# Mutating a minibinder against a Tenacibaculum CYTH domain

The target is a CYTH domain-containing protein from Tenacibaculum.

Target sequence: MRIENYKIADWEVLETGVFLDENEGWILIKSIPSDYQLDGFKLLNKNHIVEISKVENSSVIQKVIELKEIKVQNPNDFKFDNTIEILKRLEAKYGCFEFQDEVEEELFYGTLGEYDDKSFSIDFIKSDGTIDLDFDEVFEMKDIRTISFESNYFNSISLLYNHCKKNRK

Starting binder sequence: RREEYREEFREVFKELYEYLEENGELSQFSQALYQLRQHIIRSREIDDLEEAVETLESFKDAIMSR

Here is the predicted structure of the unmutated complex.
């Protein structure tokens, strides 16, 4: 089990996780957001990773995972692709997607709006599952640092959004 | 503005994080640091952002005054 720290440029807190897979543009991890807690999958944009280091106590972390009987497995049906295709597939599977751009302290939940070869917009999903009609930000694909899915919080937002969408009339 | 609260959070969090790192206490407070970050990350409205910053500032003051 490869447990690694990933330094994203200009971010204070390291991304920690179990390495699962990679291609030329992305690294896929099972996220370890605190010492012994596994929560969701995260794609890390390689263009913004400035350092990868081994976690010094990785053997202890692995032992706790084993003692808790947690199975670390690749996500079902995931395939690497460019940013837009990844977002489309996550939207198709979960109803929405989650990502971060350059701001470490902000998460975006949404569905895909308009896009071209360099940028995209979203319909932003608020924490109660409703769409923020005043949201008008356009994102540059090159600025996307992370794309995440299947965390407990992500799953909660997905449930709320899908429920609200059915009942919006 | 919302961006001003996130910038303030970043500055205060950096000070706390570096303090704990210098004292070898990051692992001891890993869960608390995670929850503090999740508070600001999940916040969108001004009142929620302000509360996240105030919570962080209170925690930092308590830790640094030990």
């Amino acid at each position: 089990m490869r447990i690694e720290n990933y330094k994203i440029a200009d971010w204070e807190v390291l991304e920690t996780g179990v390495f699962l897979d990679e291609n030329e543009g992305w690294i896929l991890i099972k996220s370890i957001p605190s010492d012994y807690q596994l929560d969701g999958f995260k794609l890390l944009n390689k263009n913004h990773i400035v350092e990868i280091s081994k976690v010094e106590n990785s053997s202890v972390i692995q032992k706790v995972i084993e003692l808790k009987e947690i199975k670390v497995q690749n996500p079902n049906d995931f395939k690497f692709d460019n940013t837009i295709e990844i977002l489309k597939r996550l939207e198709a599977k979960y109803g929405c997607f989650e990502f971060q751009d350059e701001v470490e302290e902000e998460l975006f939940y949404g569905t895909l709006g308009e896009y071209d070869d360099k940028s995209f917009s979203i319909d932003f999903i608020k924490s109660d599952g409703t769409i923020d009609l005043d949201f008008d930000e356009v994102f540059e694909m090159k600025d996307i640092r992370t794309i995440s899915f299947e965390s407990n919080y992500f799953n909660s937002i997905s449930l709320l959004y899908n429920h609200c969408k059915k009942n919006r009339k | 503005r919302r961006e001003e609260y996130r910038e303030e959070f970043r500055e205060v969090f950096k000070e706390l994080y570096e303090y704990l790192e210098e004292n070898g206490e990051l692992s001891q407070f890993s869960q608390a640091l995670y929850q503090l970050r999740q508070h600001i990350i999940r916040s969108r409205e001004i009142d929620d952002l302000e509360e996240a910053v105030e919570t962080l500032e209170s925690f930092k003051d308590a830790i640094m005054s030990r």

All structures and outcomes here are computed predictions, and none has been tested at the bench.

## The second helix and the loop after it

In the starting design, our first reference, the binder's loop residue R44 lies against the target's F124 and forms a salt bridge with E106. What does R44Y do?

Result: Computed binding goes up, and this variant becomes the reference. Y44 gives up the salt bridge, rests against the target's F124, K126 and D132, and hydrogen bonds to D132. A flat ring with a polar tip probably suits this mixed aromatic and charged patch.

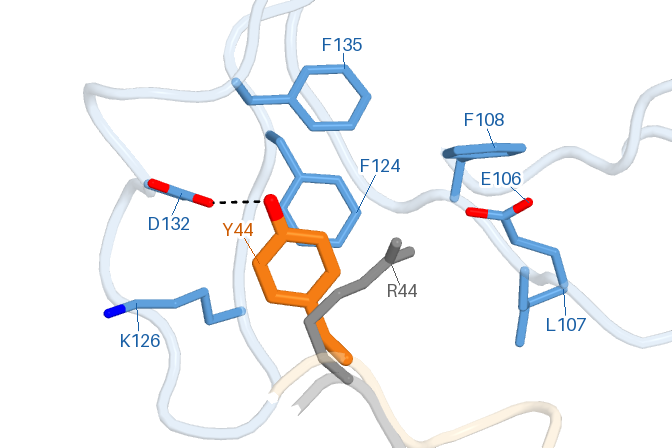
R44Y beside the target's E106, F124, K126 and D132, with the old side chain gray, the new one orange and target residues blue. Only one of the repeated predictions is pictured each time, with dashes for its possible hydrogen bonds; the text counts only contacts that most of the models share.

The binder's Q31, in helix 2, hydrogen bonds to the target's S34. How does tyrosine fare here, in Q31Y?

Result: The modelled interaction is about as strong as before, so the reference stays. Y31 only grazes the target's S34 and Q37, while the binder's E45 gains a salt bridge to the target's K126. Gains elsewhere may offset the missing hydrogen bond.

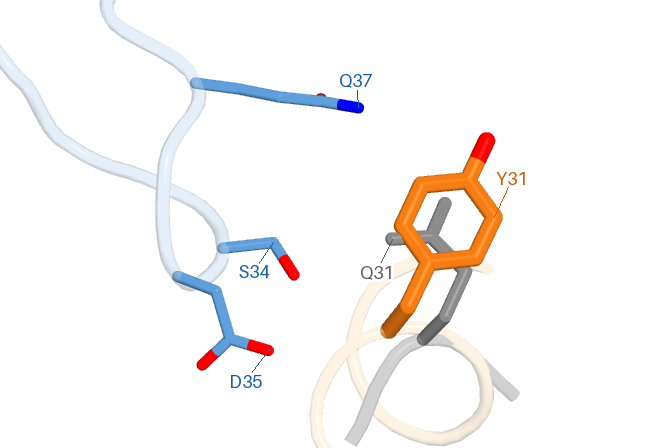
Q31Y with the target's S34, D35 and Q37.

Farther along helix 2, the binder's I41 sits against the target's E105 and L107. What happens when I41Q makes this hydrophobic position polar?

Result: Computed binding rises sharply, and I41Q is carried forward. Q41 keeps both neighbors and hydrogen bonds to the backbone of the target's E104, while its own backbone bonds to that of L107. The likely lesson is that exposed backbone needs a polar partner, which an isoleucine side chain cannot supply.

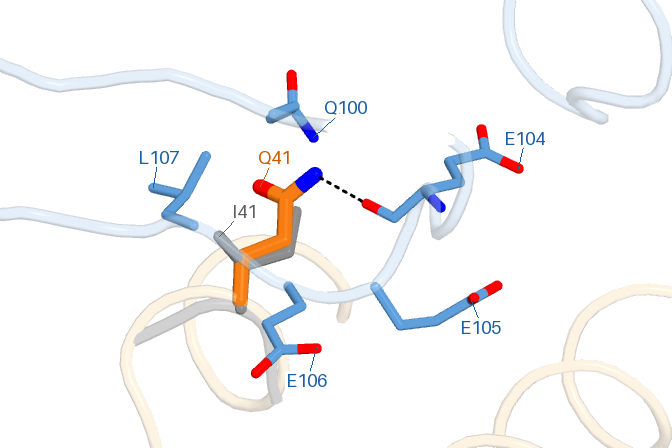
I41Q with the target's Q100, E104, E105, E106 and L107.

The binder's R37 touches the target's V13 and pairs with E104 in a salt bridge. What follows from reversing its charge with R37D?

Result: By the model, this variant is far less likely to bind, and it is dropped. The prediction cannot place it reliably, so there are no new contacts to read. Repulsion between the aspartate and the target's E104 is a plausible cause.

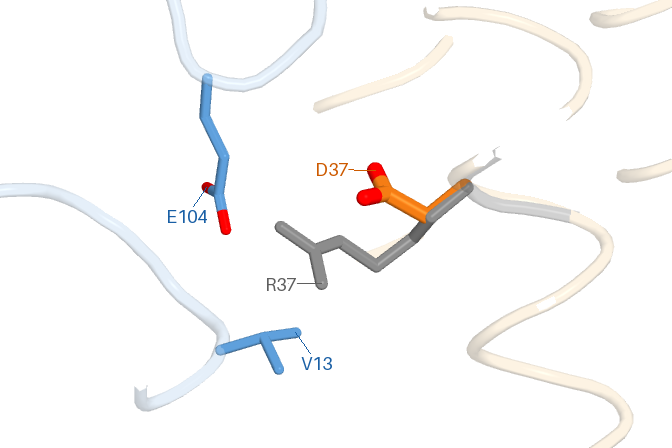
R37D, laid onto the earlier design's pose, with the target's V13 and E104.

In the current reference, the binder's Y44 contacts the target's F124, D132 and F135 and hydrogen bonds to D132. How does the smaller ring of Y44H compare?

Result: Computed binding holds about level, and tyrosine stays. H44 touches the target's F124 and K126 and still bonds to D132. Either ring seems able to do the job of covering F124 while reaching the aspartate.

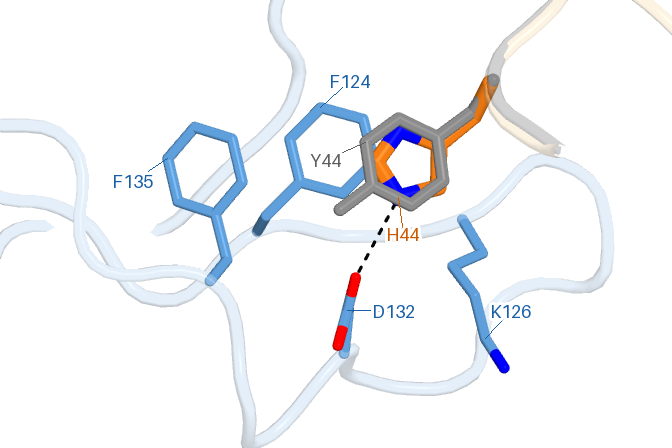
Y44H with the target's F124, K126, D132 and F135.

With Q41 now in place, what if Y44R puts arginine back where the tyrosine meets the target's F124, D132 and F135?

Result: The modelled interaction gets weaker, so Y44 remains. R44 recovers the salt bridge with the target's E106 and touches F124 and F135, but leaves D132. Across the residues tried here, a ring that bonds to D132 appears to be worth more than that charge pair.

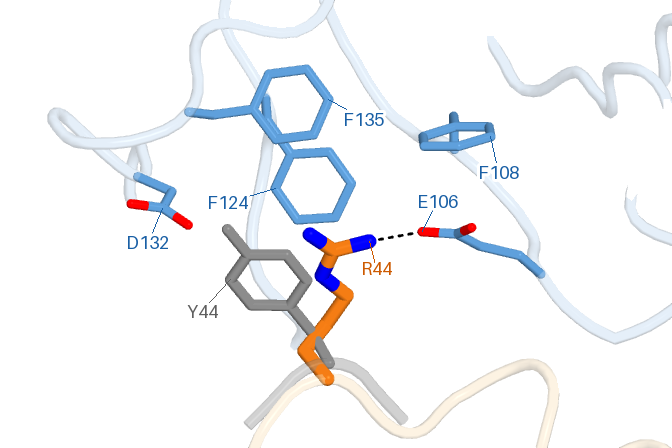
Y44R with the target's E106, F124, D132 and F135.

## The face formed by the first and second helices

The binder's F13 lies on the target's E12 and V13, and the binder's Y34 on P33 and S34. What comes of enlarging both, with F13Y and Y34W?

Result: Computed binding goes down, and neither mutation is kept. Y13 touches only the target's V13, while W34 extends its contacts to Q37. The binder's Y17 loses V13, and its R37 trades the E104 salt bridge for a bond to the backbone of P33. The larger side chains may displace their neighbors, though their effects cannot be separated.

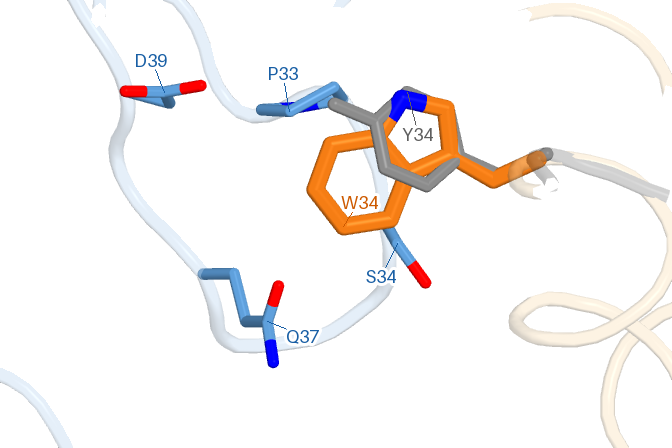
Y34W with the target's P33, S34, Q37 and D39.

Return to the binder's R37, with its V13 contact and E104 salt bridge on the target. What does removing the charge with R37I do?

Result: The variant is about as likely to bind, by the model, and the reference is unchanged. I37 rests on the target's E104. Meanwhile the binder's Y17 bonds to the backbone of the target's E12, and the binder's Q31 to D35. The salt bridge appears dispensable, which suggests that aspartate's problem goes beyond losing it.

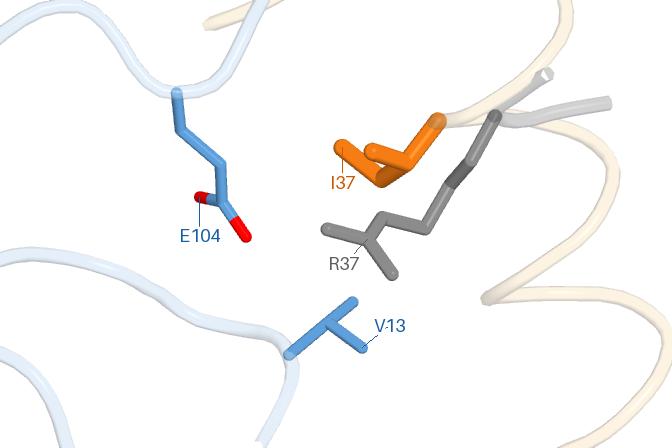
R37I with the target's V13 and E104.

The binder's R10 forms a salt bridge with the target's E105, and R37 still meets V13 and E104. How do R10K and R37L fare together?

Result: The modelled interaction gets stronger, and both mutations enter the reference. K10 stays against the target's E105 without the salt bridge and hydrogen bonds to the backbone of D10. L37 spans the target's V13, E104 and E105, and the Y17 and Q31 bonds seen with isoleucine reappear. Leucine may fit well against valine and the glutamates' carbon stems, but neither mutation can take the credit alone.

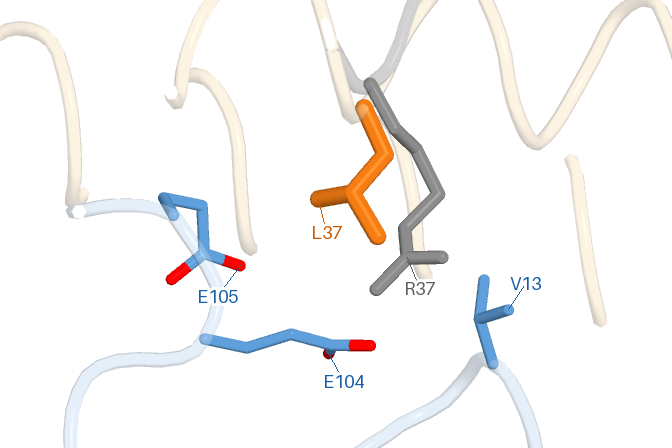
R37L with the target's V13, E104 and E105.

## The second helix, from Q31 to Q41

The binder's Q31 now touches the target's D35 and hydrogen bonds to it. What does Q31Y do in this setting?

Result: This time computed binding falls, and glutamine stays. Y31 lies against the target's S34 with no bond to D35, and the binder's K10 loses its bond to the backbone of D10. The same mutation was neutral earlier, so its cost probably depends on the bonds the reference has to lose.

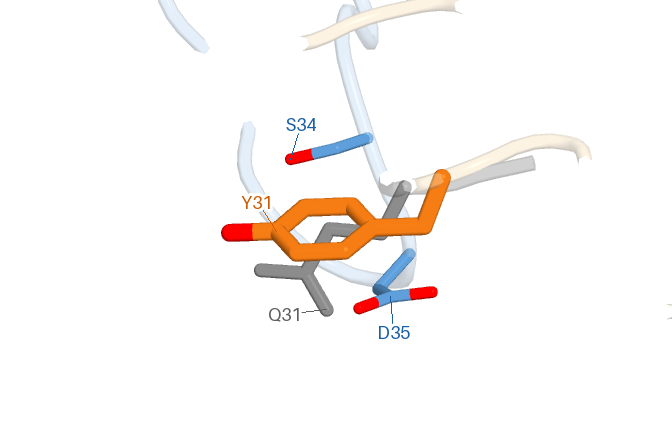
Q31Y with the target's S34 and D35.

Alongside Q31 and its bond to the target's D35, consider the binder's I40, which rests on E105. What is the effect of Q31H with I40L?

Result: The modelled interaction gets much weaker, and the pair is discarded. H31 bonds to the target's S34 instead of D35, L40 still touches E105, and the binder's K10 again loses its D10 bond. Those lost bonds may contribute, but the contacts do not explain so large a drop or show which mutation causes it.

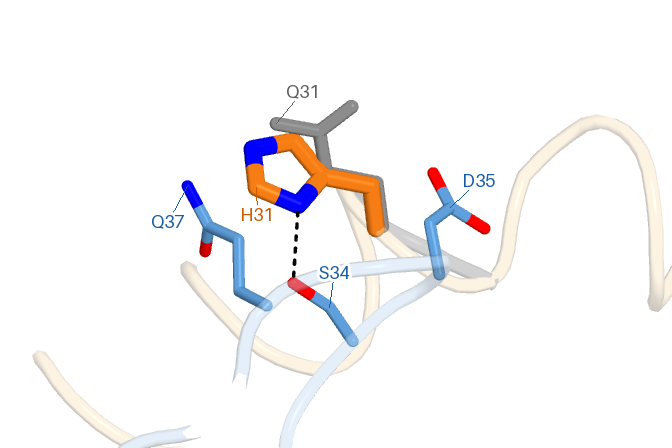
Q31H with the target's S34, D35 and Q37.

The binder's Q41 bonds to the backbone of the target's E104 and touches E105 and L107. What if Q41R accompanies Q31Y, at the position facing D35?

Result: By the model, binding is less likely, so the reference stands. R41 keeps the backbone bond and also reaches the target's E106. Y31 only brushes S34 and D35, and the binder's K10 lets go of D10. Since Q31Y alone already lowers predicted binding, this says little about arginine.

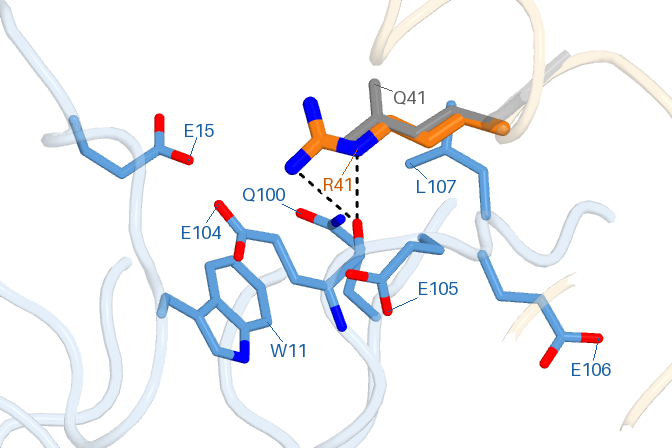
Q41R with the target's Q100, E104, E105, E106 and L107.

## Around the helices and the loop

The binder's E11, in helix 1, makes no lasting contact with the target. Does E11A matter?

Result: Computed binding is essentially unchanged, and E11 is retained. Alanine makes no steady contact either, which fits a position outside the interface.

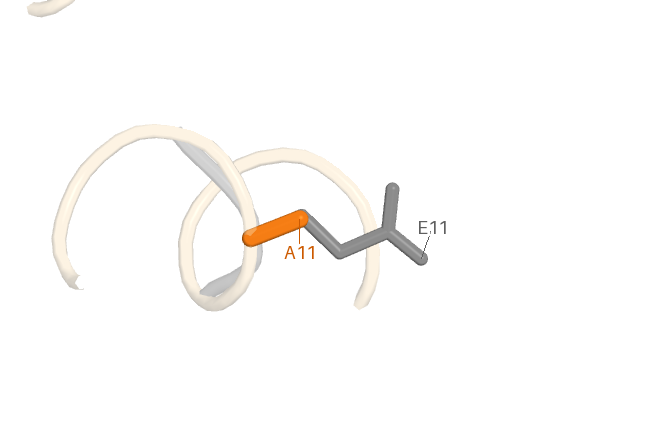
E11A, with no target residue near enough to draw.

The binder's F9 touches the target's E105, while L37 covers V13, E104 and E105. What happens with F9L and L37H?

Result: Computed binding drops steeply, and both are set aside. L9 has no steady target contact, and H37 keeps V13 and E104 but loses E105. The binder's R6 also leaves E105, and K10 loses its D10 bond. Uncovering the target's E105 from several sides may be the cause, though the blame cannot be divided.

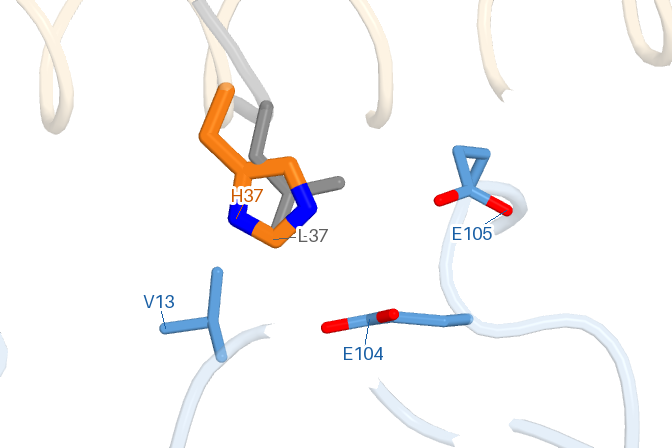
L37H with the target's V13, E104 and E105.

The binder's Q41 holds the backbone of the target's E104, and Y44 sits on F124, K126 and D132. How does this largely acidic surface respond to Q41R with Y44R?

Result: The modelled interaction weakens, leaving the reference in place. R41 keeps the E104 bond and adds backbone bonds to the target's E105 and L107, while R44 pairs with E106. However, R44 leaves D132, the binder's E45 loses its K126 salt bridge, and Q31 shifts from D35 to S34. Y44R was unfavorable on its own earlier and could account for the decline.

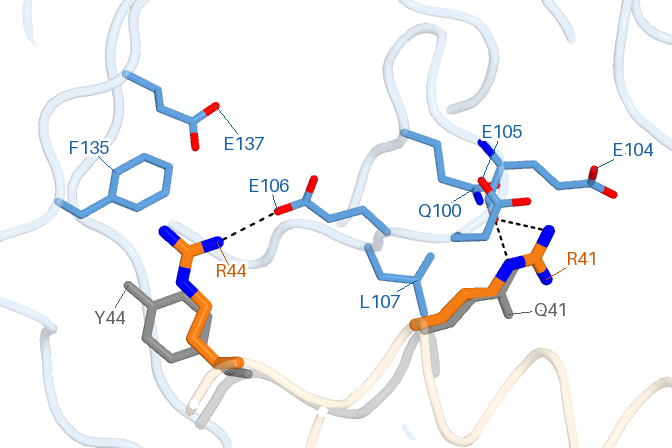
Q41R and Y44R with the target's E104, E105, E106, L107 and F135.

In helix 3, the binder's I63 has no regular contact with the target. What does shortening it with I63V do?

Result: The model finds binding about equally likely, and I63 stays. V63 is also out of steady contact, so the lost methyl group presumably matters little to the interface.

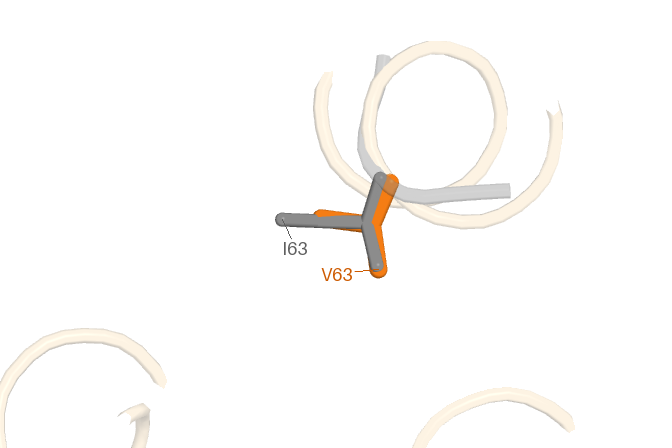
I63V, which has no target residue close enough to be shown.

The binder's K10 and Q41 bond to the target's backbone at D10 and E104, respectively. What do K10R and Q41R do together?

Result: Computed binding goes down, and neither is adopted. R10 touches the target's E105 but makes no D10 bond, R41 keeps its E104 bond, and the binder's Q31 again moves its bond from D35 to S34. Lysine may suit position 10 better, but Q41R is never tested alone and could share responsibility.

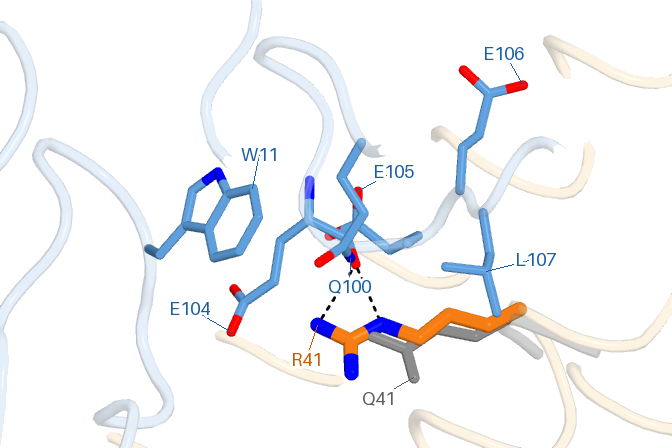
Q41R with the target's W11, Q100, E104, E105, E106 and L107.

The binder's loop residue E45 forms a salt bridge with the target's K126. What is the effect of E45L?

Result: The variant is less likely to bind, by the model, so glutamate stays. L45 finds no stable partner on the target. The salt bridge probably contributes, and leucine offers nothing in its place.

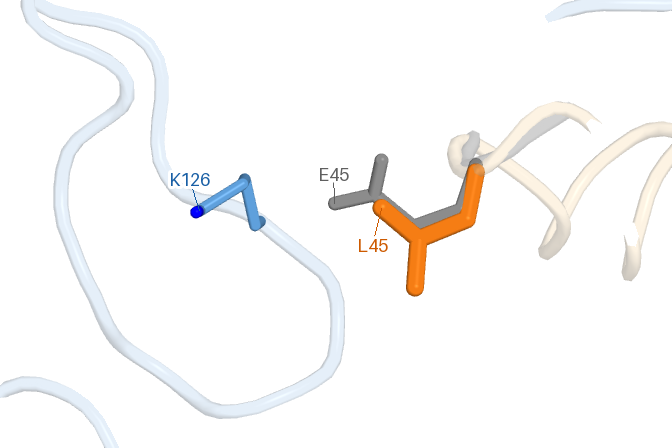
E45L with the target's K126.

## What this target wants

The best design overall carries R10K, R37L, I41Q and R44Y. Its predicted binding is far stronger than the starting design's, and its interface is modelled with confidence.

Final binder sequence: RREEYREEFKEVFKELYEYLEENGELSQFSQALYQLLQHIQRSYEIDDLEEAVETLESFKDAIMSR

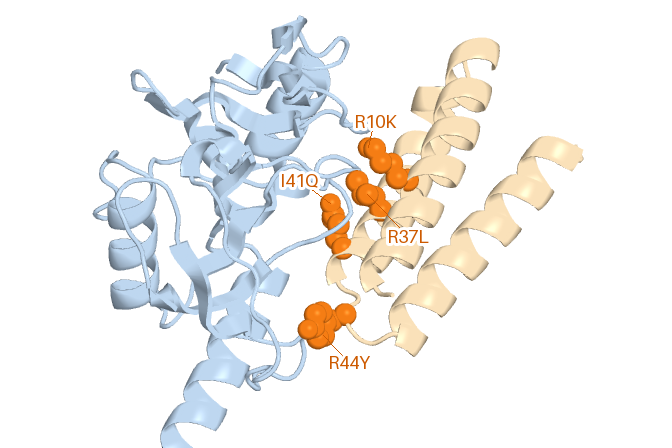
The whole final complex, with the target pale blue, the binder pale orange and the side chains that differ from the start as orange spheres.

The predictions favor a binder that covers the target's E104 to L107 stretch and hydrogen bonds to its backbone. Glutamine at binder position 41 gives the largest single predicted gain. Position 44 favors a ring, tyrosine or histidine, that lies on the target's F124 and bonds to D132, with glutamate at 45 facing K126.

Position 37 accepts arginine or an aliphatic side chain, and leucine there is favored in combination with lysine at 10, which reaches the backbone of the target's D10. In that setting, position 31 favors glutamine bonded to the target's D35. The binder's R6, F9 and I40 surround the target's E105, while F13 and Y17 meet E12 and Y34 covers P33 and S34, although their individual contributions are untested. Binder positions 11 and 63 tolerate the changes tried.

The predictions argue against aspartate at 37, arginine at 44, leucine at 45, and a ring at 31 once the D35 bond has formed. They also disfavor the pairs F13Y with Y34W, Q31H with I40L, F9L with L37H, and K10R with Q41R. Acidic as this surface is, the model seems to reward close fit and well-placed hydrogen bonds more than added positive charge.